A phenylalanine on a beta strand is the landmark of this binding site, with isoleucine, leucine, cysteine and tyrosine nearby and a pair of aspartates in an adjoining loop. The target is an ImmA/IrrE family metallo-endopeptidase from Mogibacterium, possibly just one domain of it. All structures and binding outcomes here come from computer prediction, and none has been measured.

Target sequence: MTRYEKLLAEYEDRVSVYERPSLIDGFIIDDCILINTHLTESEKLCILAEELGHYETSVGDLTFLDSIPKLKQEYRARKWGIEKICPYSTIQTAISNGCSNVYELSEELDLSVNFLNEALRYYNFI

Starting binder: NNYTKEEVAERLRPFMEAFEKSGVSEELVRRVKRIEKRMIDNGLTPEQIREILEKYIKKALAR

In silico complex, binder last:
Amino acid sequence: MTRYEKLLAEYEDRVSVYERPSLIDGFIIDDCILINTHLTESEKLCILAEELGHYETSVGDLTFLDSIPKLKQEYRARKWGIEKICPYSTIQTAISNGCSNVYELSEELDLSVNFLNEALRYYNFI
Amino acid sequence: NNYTKEEVAERLRPFMEAFEKSGVSEELVRRVKRIEKRMIDNGLTPEQIREILEKYIKKALAR
């Protein structure tokens, strides 16, 4: 099973995920996720993690979520997604295995370059 | 694709009206409408949207 398929299986009972052509990479409304079917497997994994970040960080007090800016809501979701599929130790291990740039990390970790750049910034590697 | 957003909504209207009248909860109706709007805004065809909504509603009612 791919990393994408494993993450889908983990959330099978909580969200419904559909893959179709779309103008954007993905979206979530409550427990319904759409992912653009034209993305690569690594891109789909990264987008799914971001949408699940919205799912997981929107659980709880809806009054609190309405009280924070949209950019902060996006940051919370992105933080969750990065930590879920790209833990700090995963990057450290890839570097010690010889990865020296984001393109080598992308190949080693099966994550999109765009997602990895966000993770590297988040962990202060760059 | 060949459809404007308005044409997609019009093609879906009989399905959506039947769903709204089926006796499901107000919450599910609002949720399905938000999902429909988002799919229309993102360029899905009426056939794709109907297929997804049918699957989503079926799963939601089975819970």

The binder is a 63-residue miniprotein that meets the target mainly through its second and third helices. Each trial makes one or two swaps in the parent sequence, meaning the best design up to that point.

## Trial 1: Met39 to Phe, Glu47 to Asp

The binder's Met39, in helix 2, rests against the target's Phe27 and Leu34, while Glu47 in helix 3 has no lasting contact. With Met39 to Phe and Glu47 to Asp, predicted binding is better, and both swaps are carried forward.

Phe39 keeps the same partners, and Asp47 stays off the target. Nearby, the binder's Arg38 gains a hydrogen bond to the backbone of Ile28 and its Asn42 settles against Phe27, though some other contacts lapse. A rigid ring may suit this hydrophobic patch better than a flexible methionine, but the swaps are not tested separately.

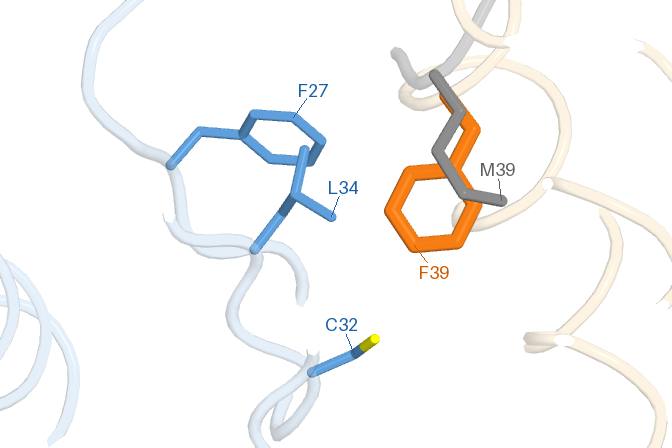
Met39 to Phe beside the target's Phe27, Cys32 and Leu34, with the old side chain gray, the new one orange and target residues blue. The close-ups each come from a single predicted structure, whose polar contacts are dashed; the text counts only contacts that most of the models share.

## Trial 2: Leu61 to Glu

Leu61 lies near the end of the binder's helix 3, clear of the target. The computed verdict on Leu61 to Glu is an improved binder, so it joins the parent sequence.

Glu61 does not reach the target either, although the binder's Arg31 gains a salt bridge with the target's Asp31. Glutamate may be more comfortable in solvent than leucine, but the contacts offer no direct explanation.

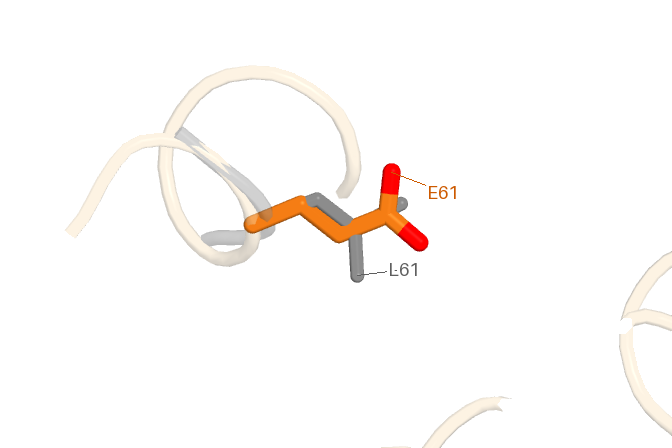
Leu61 to Glu, with no target residue near enough to show.

## Trial 3: Glu51 to Met, Lys59 to Arg

In the binder's helix 3, Glu51 forms a salt bridge with the target's Arg20, and Lys59 hydrogen-bonds to the backbone of Glu12 and Val15. Given Glu51 to Met and Lys59 to Arg, the binder is predicted to bind far worse.

Met51 loses touch with the target. Arg59 keeps the bond to Glu12 and trades Val15 for Ser16, while the binder's Lys55 leaves Tyr18 and Arg31 loses its bridge. Removing the charged partner of Arg20 is a plausible cause, though either swap could contribute.

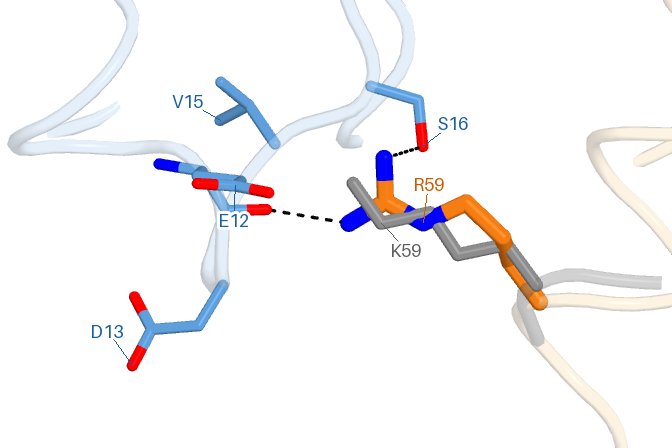
Lys59 to Arg near the target's Glu12, Asp13, Val15 and Ser16.

## Trial 4: Arg38 to Met, Arg63 to Met

The binder's Arg38 lies across the target's Phe27 and Ile29 and hydrogen-bonds to the backbone of Ile28. Arg63, at the tail, only grazes Asp13, Arg14 and Val15. In silico, Arg38 to Met with Arg63 to Met should lower affinity sharply.

Met38 retains only Phe27, and Met63 brushes Asp13. Methionine can mimic the greasy stem of arginine but not its hydrogen-bonding tip, which makes position 38 the likelier source of the loss.

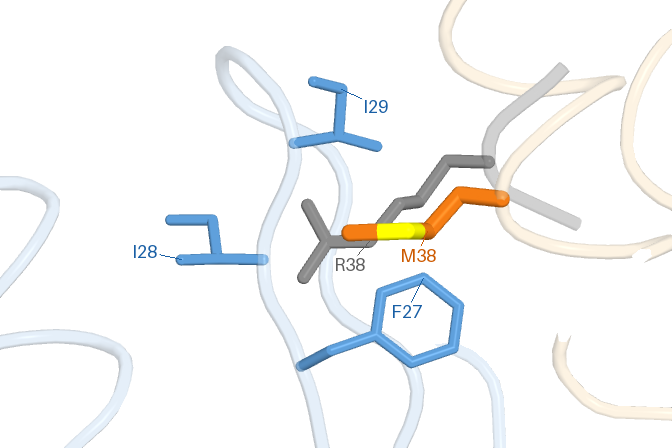
Arg38 to Met alongside the target's Phe27, Ile28 and Ile29.

## Trial 5: Asn42 to Phe, Arg63 to Met

Asn42 sits at the end of the binder's helix 2, against the target's Phe27, and Arg63 again has just its glancing contacts. Asn42 to Phe with Arg63 to Met is predicted to be far worse than the parent sequence.

The model cannot place this variant with confidence, so there are no new contacts to read. A ring may be too bulky here, although Met63 appears in both this setback and the previous one and cannot be cleared.

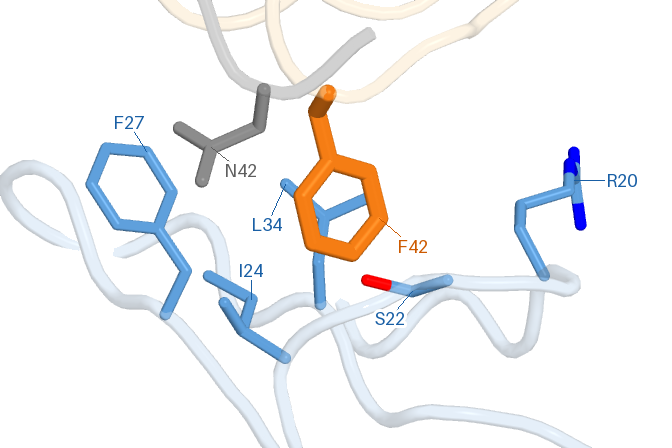
Asn42 to Phe among the target's Arg20, Ser22, Ile24, Phe27 and Leu34.

## Trial 6: Ile35 to Tyr

The binder's Ile35, in helix 2, nestles against the target's Ile29 and Cys32. For Ile35 to Tyr, the computed verdict is a severely impaired binder.

No reliable binding arrangement emerges. This swap stands alone, so the loss belongs to position 35, where a long ring with a polar tip probably cannot fit the space that isoleucine fills.

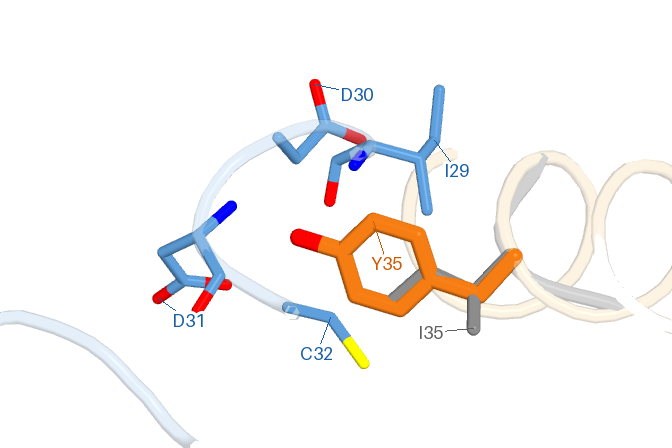
Ile35 to Tyr, overlaid on the parent's pose, by the target's Ile29, Asp30, Asp31 and Cys32.

## Trial 7: Phe39 to Met, Ile52 to Thr

In the current parent sequence, Phe39 touches the target's Phe27 and Cys32, and Ile52 in helix 3 leans on Tyr18 and Arg20. With Phe39 to Met and Ile52 to Thr, the binder is expected to bind worse.

Met39 reaches only Leu34, while Thr52 stays on Tyr18 and hydrogen-bonds to Arg20. The binder's Arg38 loses the bond to Ile28 that arrived with Phe39 in trial 1. This hints that the ring helps seat helix 2, though the smaller, more polar Thr52 may also cost something.

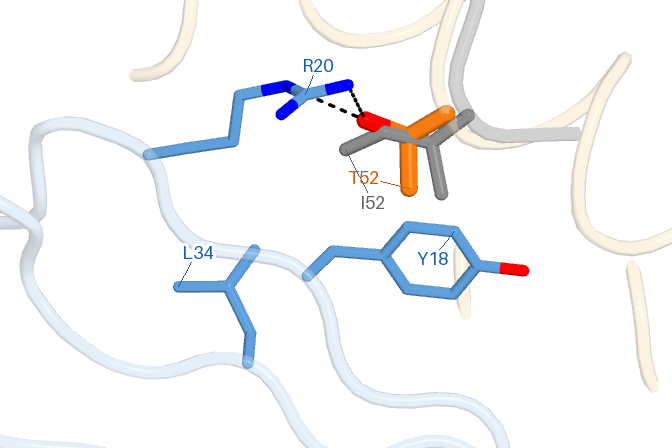
Ile52 to Thr next to the target's Tyr18, Arg20 and Leu34.

## Trial 8: Val24 to Ala

Val24 occupies a binder loop away from the interface. In silico, Val24 to Ala should leave affinity about the same, and the parent sequence keeps its valine.

Ala24 makes no contact either, which suggests that the extra bulk matters little here.

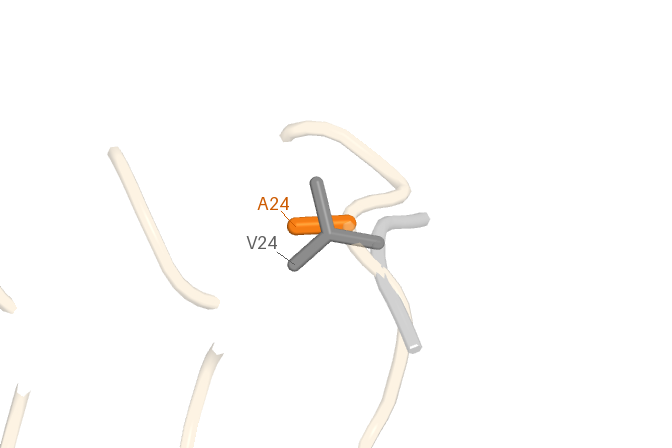
Val24 to Ala, with no target residue within drawing range.

## Trial 9: Asn42 to Val, Ile52 to Trp

The binder's Asn42 touches the target's Phe27, and its Ile52 touches Tyr18 and Arg20. Asn42 to Val with Ile52 to Trp comes out far worse in the prediction.

The complex is too uncertain to give contacts. Tryptophan may crowd the target's strands, and valine may be a poor fit at the end of a helix, where asparagine often adopts backbone angles that other residues resist.

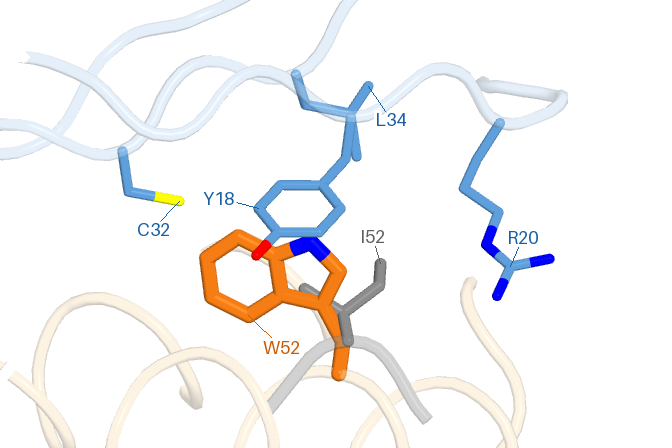
Ile52 to Trp beside the target's Tyr18, Arg20, Cys32 and Leu34.

## Trial 10: Tyr56 to Val, Lys59 to Gln

The binder's Tyr56, in helix 3, covers the target's Asp31 and Cys32, with a hydrogen bond to Asp31 and a backbone one involving Tyr18. Lys59 holds the backbone of Glu12 and Val15. The modelled verdict on Tyr56 to Val with Lys59 to Gln is a much weaker binder.

Val56 only skims Tyr18 and Cys32, Gln59 bonds to Ser16 instead, and the binder's Ile35 slips off Cys32. Losing the ring probably leaves a gap, and losing the positive charge may add to the damage.

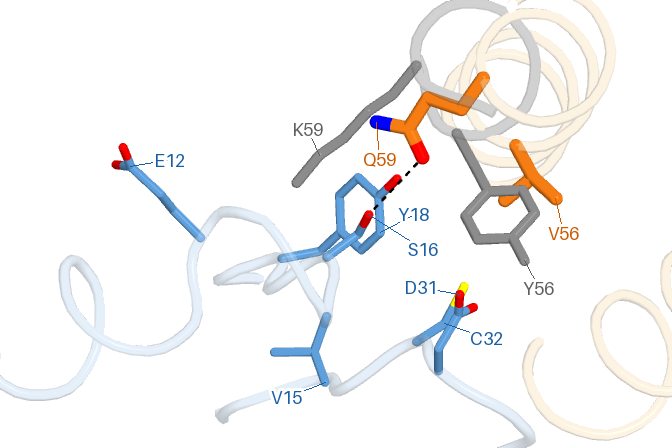
Tyr56 to Val and Lys59 to Gln near the target's Glu12, Val15, Ser16, Tyr18, Asp31 and Cys32.

## Trial 11: Arg31 to Asn, Arg38 to Ser

The binder's Arg31 rests on the target's Asp30 and forms a salt bridge with Asp31, while Arg38 spans Phe27 to Ile29. Given Arg31 to Asn and Arg38 to Ser, the binder is predicted to bind far worse.

The model finds no convincing way to dock it. Both replacements are short and neutral, so they probably give up reach as well as attraction to the acidic loop.

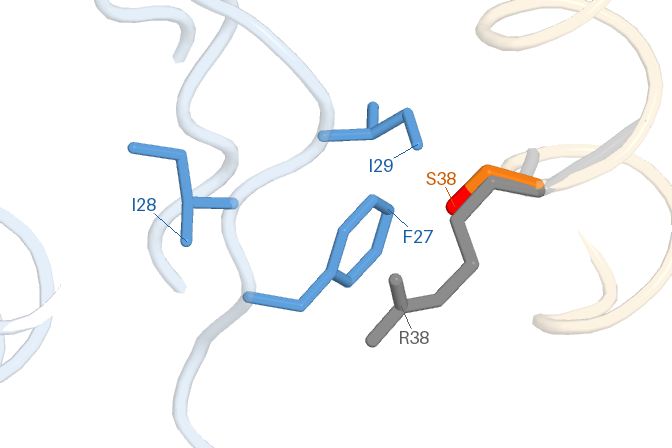
Arg38 to Ser, superimposed on the parent's pose, by the target's Phe27, Ile28 and Ile29.

## Trial 12: Arg34 to Glu, Lys59 to Val

The binder's Arg34, in helix 2, lies against the target's Ile29 and pairs with Asp30, and Lys59 bonds to the backbone of Glu12 and Val15. In silico, Arg34 to Glu with Lys59 to Val should cut affinity steeply.

No dependable complex results. Glu34 would put a negative charge beside Asp30, and valine has no side-chain hydrogen bond to offer. Either could account for the outcome.

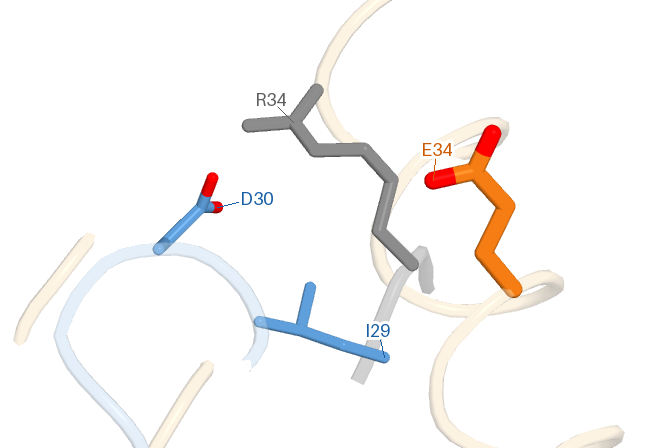
Arg34 to Glu facing the target's Ile29 and Asp30.

## Trial 13: Arg31 to Lys, Ile35 to Val

The binder's Arg31 engages the target's Asp30 and Asp31, and Ile35 sits on Ile29 and Cys32. Against the parent sequence, Arg31 to Lys with Ile35 to Val is computed to be far worse.

Lys31 loses the salt bridge and merely brushes Asp30, while Val35 keeps both partners. Positive charge alone may not replace arginine's broad tip, and valine may fill its space less snugly.

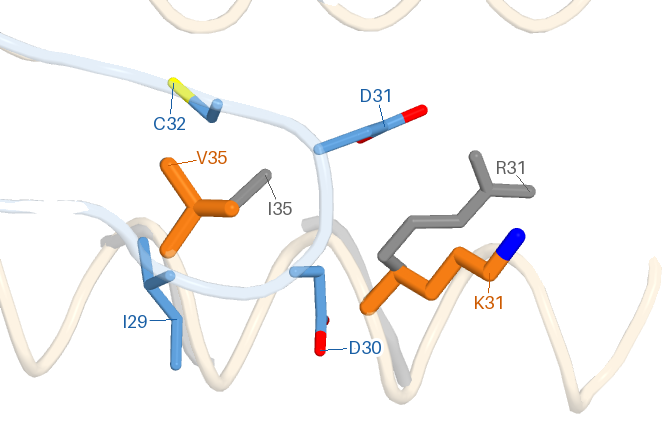
Ile35 to Val and Arg31 to Lys beside the target's Ile29, Asp30, Asp31 and Cys32.

## Trial 14: Gln48 to Ala, Tyr56 to Phe

Gln48, in the binder's helix 3, just reaches the target's Pro21. Tyr56 covers Asp31 and Cys32 and has hydrogen bonds with Asp31 and Tyr18. The predicted verdict on Gln48 to Ala with Tyr56 to Phe is an improved binder, and both are carried forward.

Ala48 lightly touches Arg20, and Phe56 lies against Asp30 and Cys32 without the old hydrogen bonds. The binder's Arg31 shifts its salt bridge to Asp30, Arg34 leaves Ile29, and Asn42 regains a backbone hydrogen bond with Leu23 that was lost in trial 1. Taken with trial 10, this suggests that the ring matters more than the hydroxyl, though helix-friendly Ala48 may share the credit.

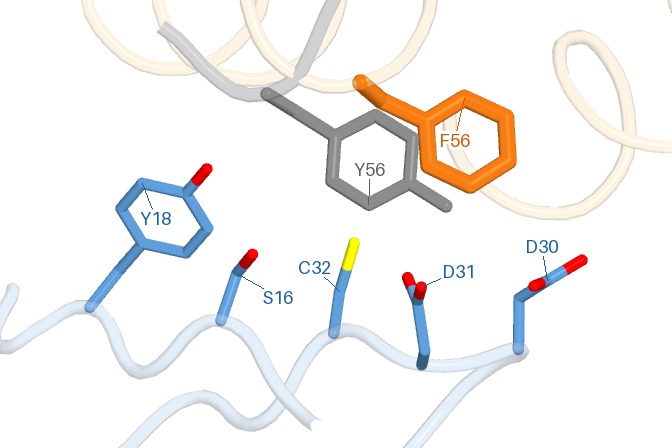
Tyr56 to Phe among the target's Ser16, Tyr18, Asp30, Asp31 and Cys32.

## Trial 15: Ala9 to Glu, Val29 to Ile

Neither Ala9 in the binder's helix 1 nor Val29 in helix 2 holds a contact with the target. Given Ala9 to Glu and Val29 to Ile, the binder is expected to bind much as before, and neither swap is kept.

The new side chains also stay clear of the target, which probably explains the indifference.

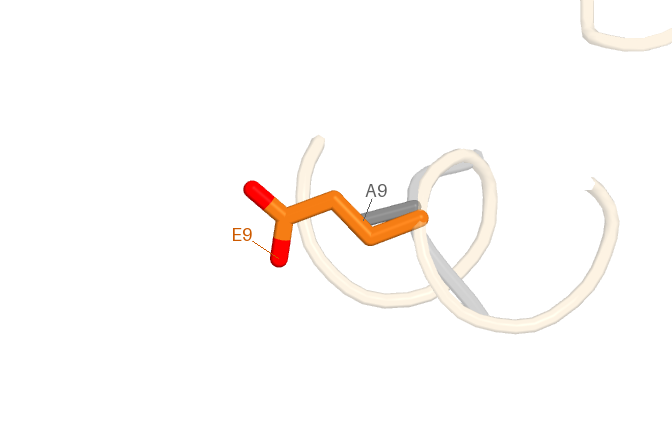
Ala9 to Glu, with no target residue close enough to appear.

## Trial 16: Phe15 to Leu

Phe15 sits in the binder's helix 1 and has no persistent contact with the target. In silico, Phe15 to Leu should lower affinity greatly.

The variant cannot be positioned with any confidence, and interface contacts do not explain why. The ring may support the binder's own core, holding the binding helices in place.

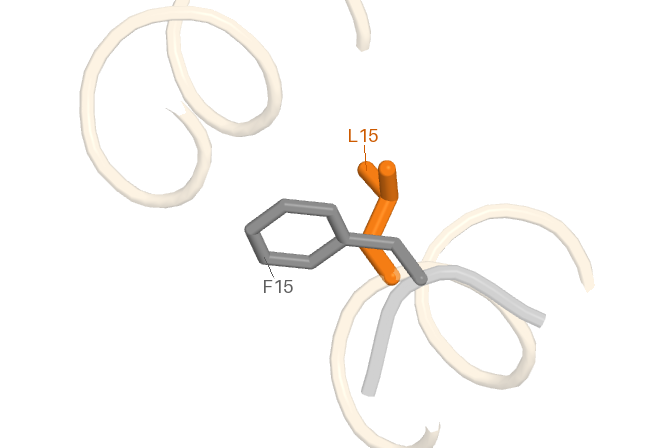
Phe15 to Leu, laid over the parent's pose, with no target residue nearby to draw.

## What this target wants

The best design is the one from trial 14, combining Met39 to Phe, Glu47 to Asp, Gln48 to Ala, Tyr56 to Phe and Leu61 to Glu. It is predicted to bind far better than the start, with a confidently modelled interface.

Final binder: NNYTKEEVAERLRPFMEAFEKSGVSEELVRRVKRIEKRFIDNGLTPDAIREILEKFIKKAEAR

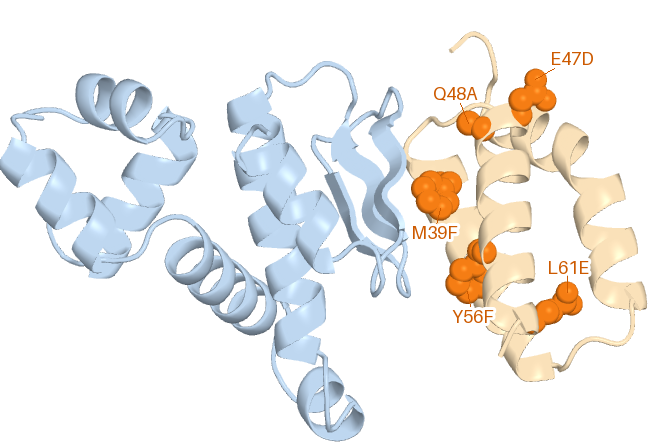
The final complex, with the target pale blue, the binder pale orange and the side chains that differ from the start as orange spheres.

The predictions favor a closely fitted hydrophobic center. On the binder, that means Phe39 against the target's Phe27 and Leu34, Phe56 against Cys32 and Asp30, Ile35 on Ile29 and Ile52 on Tyr18. The binder's Leu44 and Lys55 add packing against Leu34 and Tyr18, respectively.

Around that center, they favor long charged side chains matched to the target: Arg31 for Asp30, Glu51 for Arg20, and Lys59, which in the final design pairs with Asp31. Arg38 supplies both packing and a hydrogen bond to the Ile28 backbone, while the compact Asn42 bonds backbone to backbone with Leu23. Most of these preferences rest on paired swaps, so the weight of each position is uncertain.

The changes to avoid, by these predictions, are bulky rings at binder positions 35, 42 and 52, a small residue at 56, negative charge facing the aspartate loop, and loss of the arginine at 31 or 38. Positions 9, 24 and 29 tolerate the swaps tried, but distance from the target is no guarantee of freedom, and the predictions favor keeping the ring of Phe15.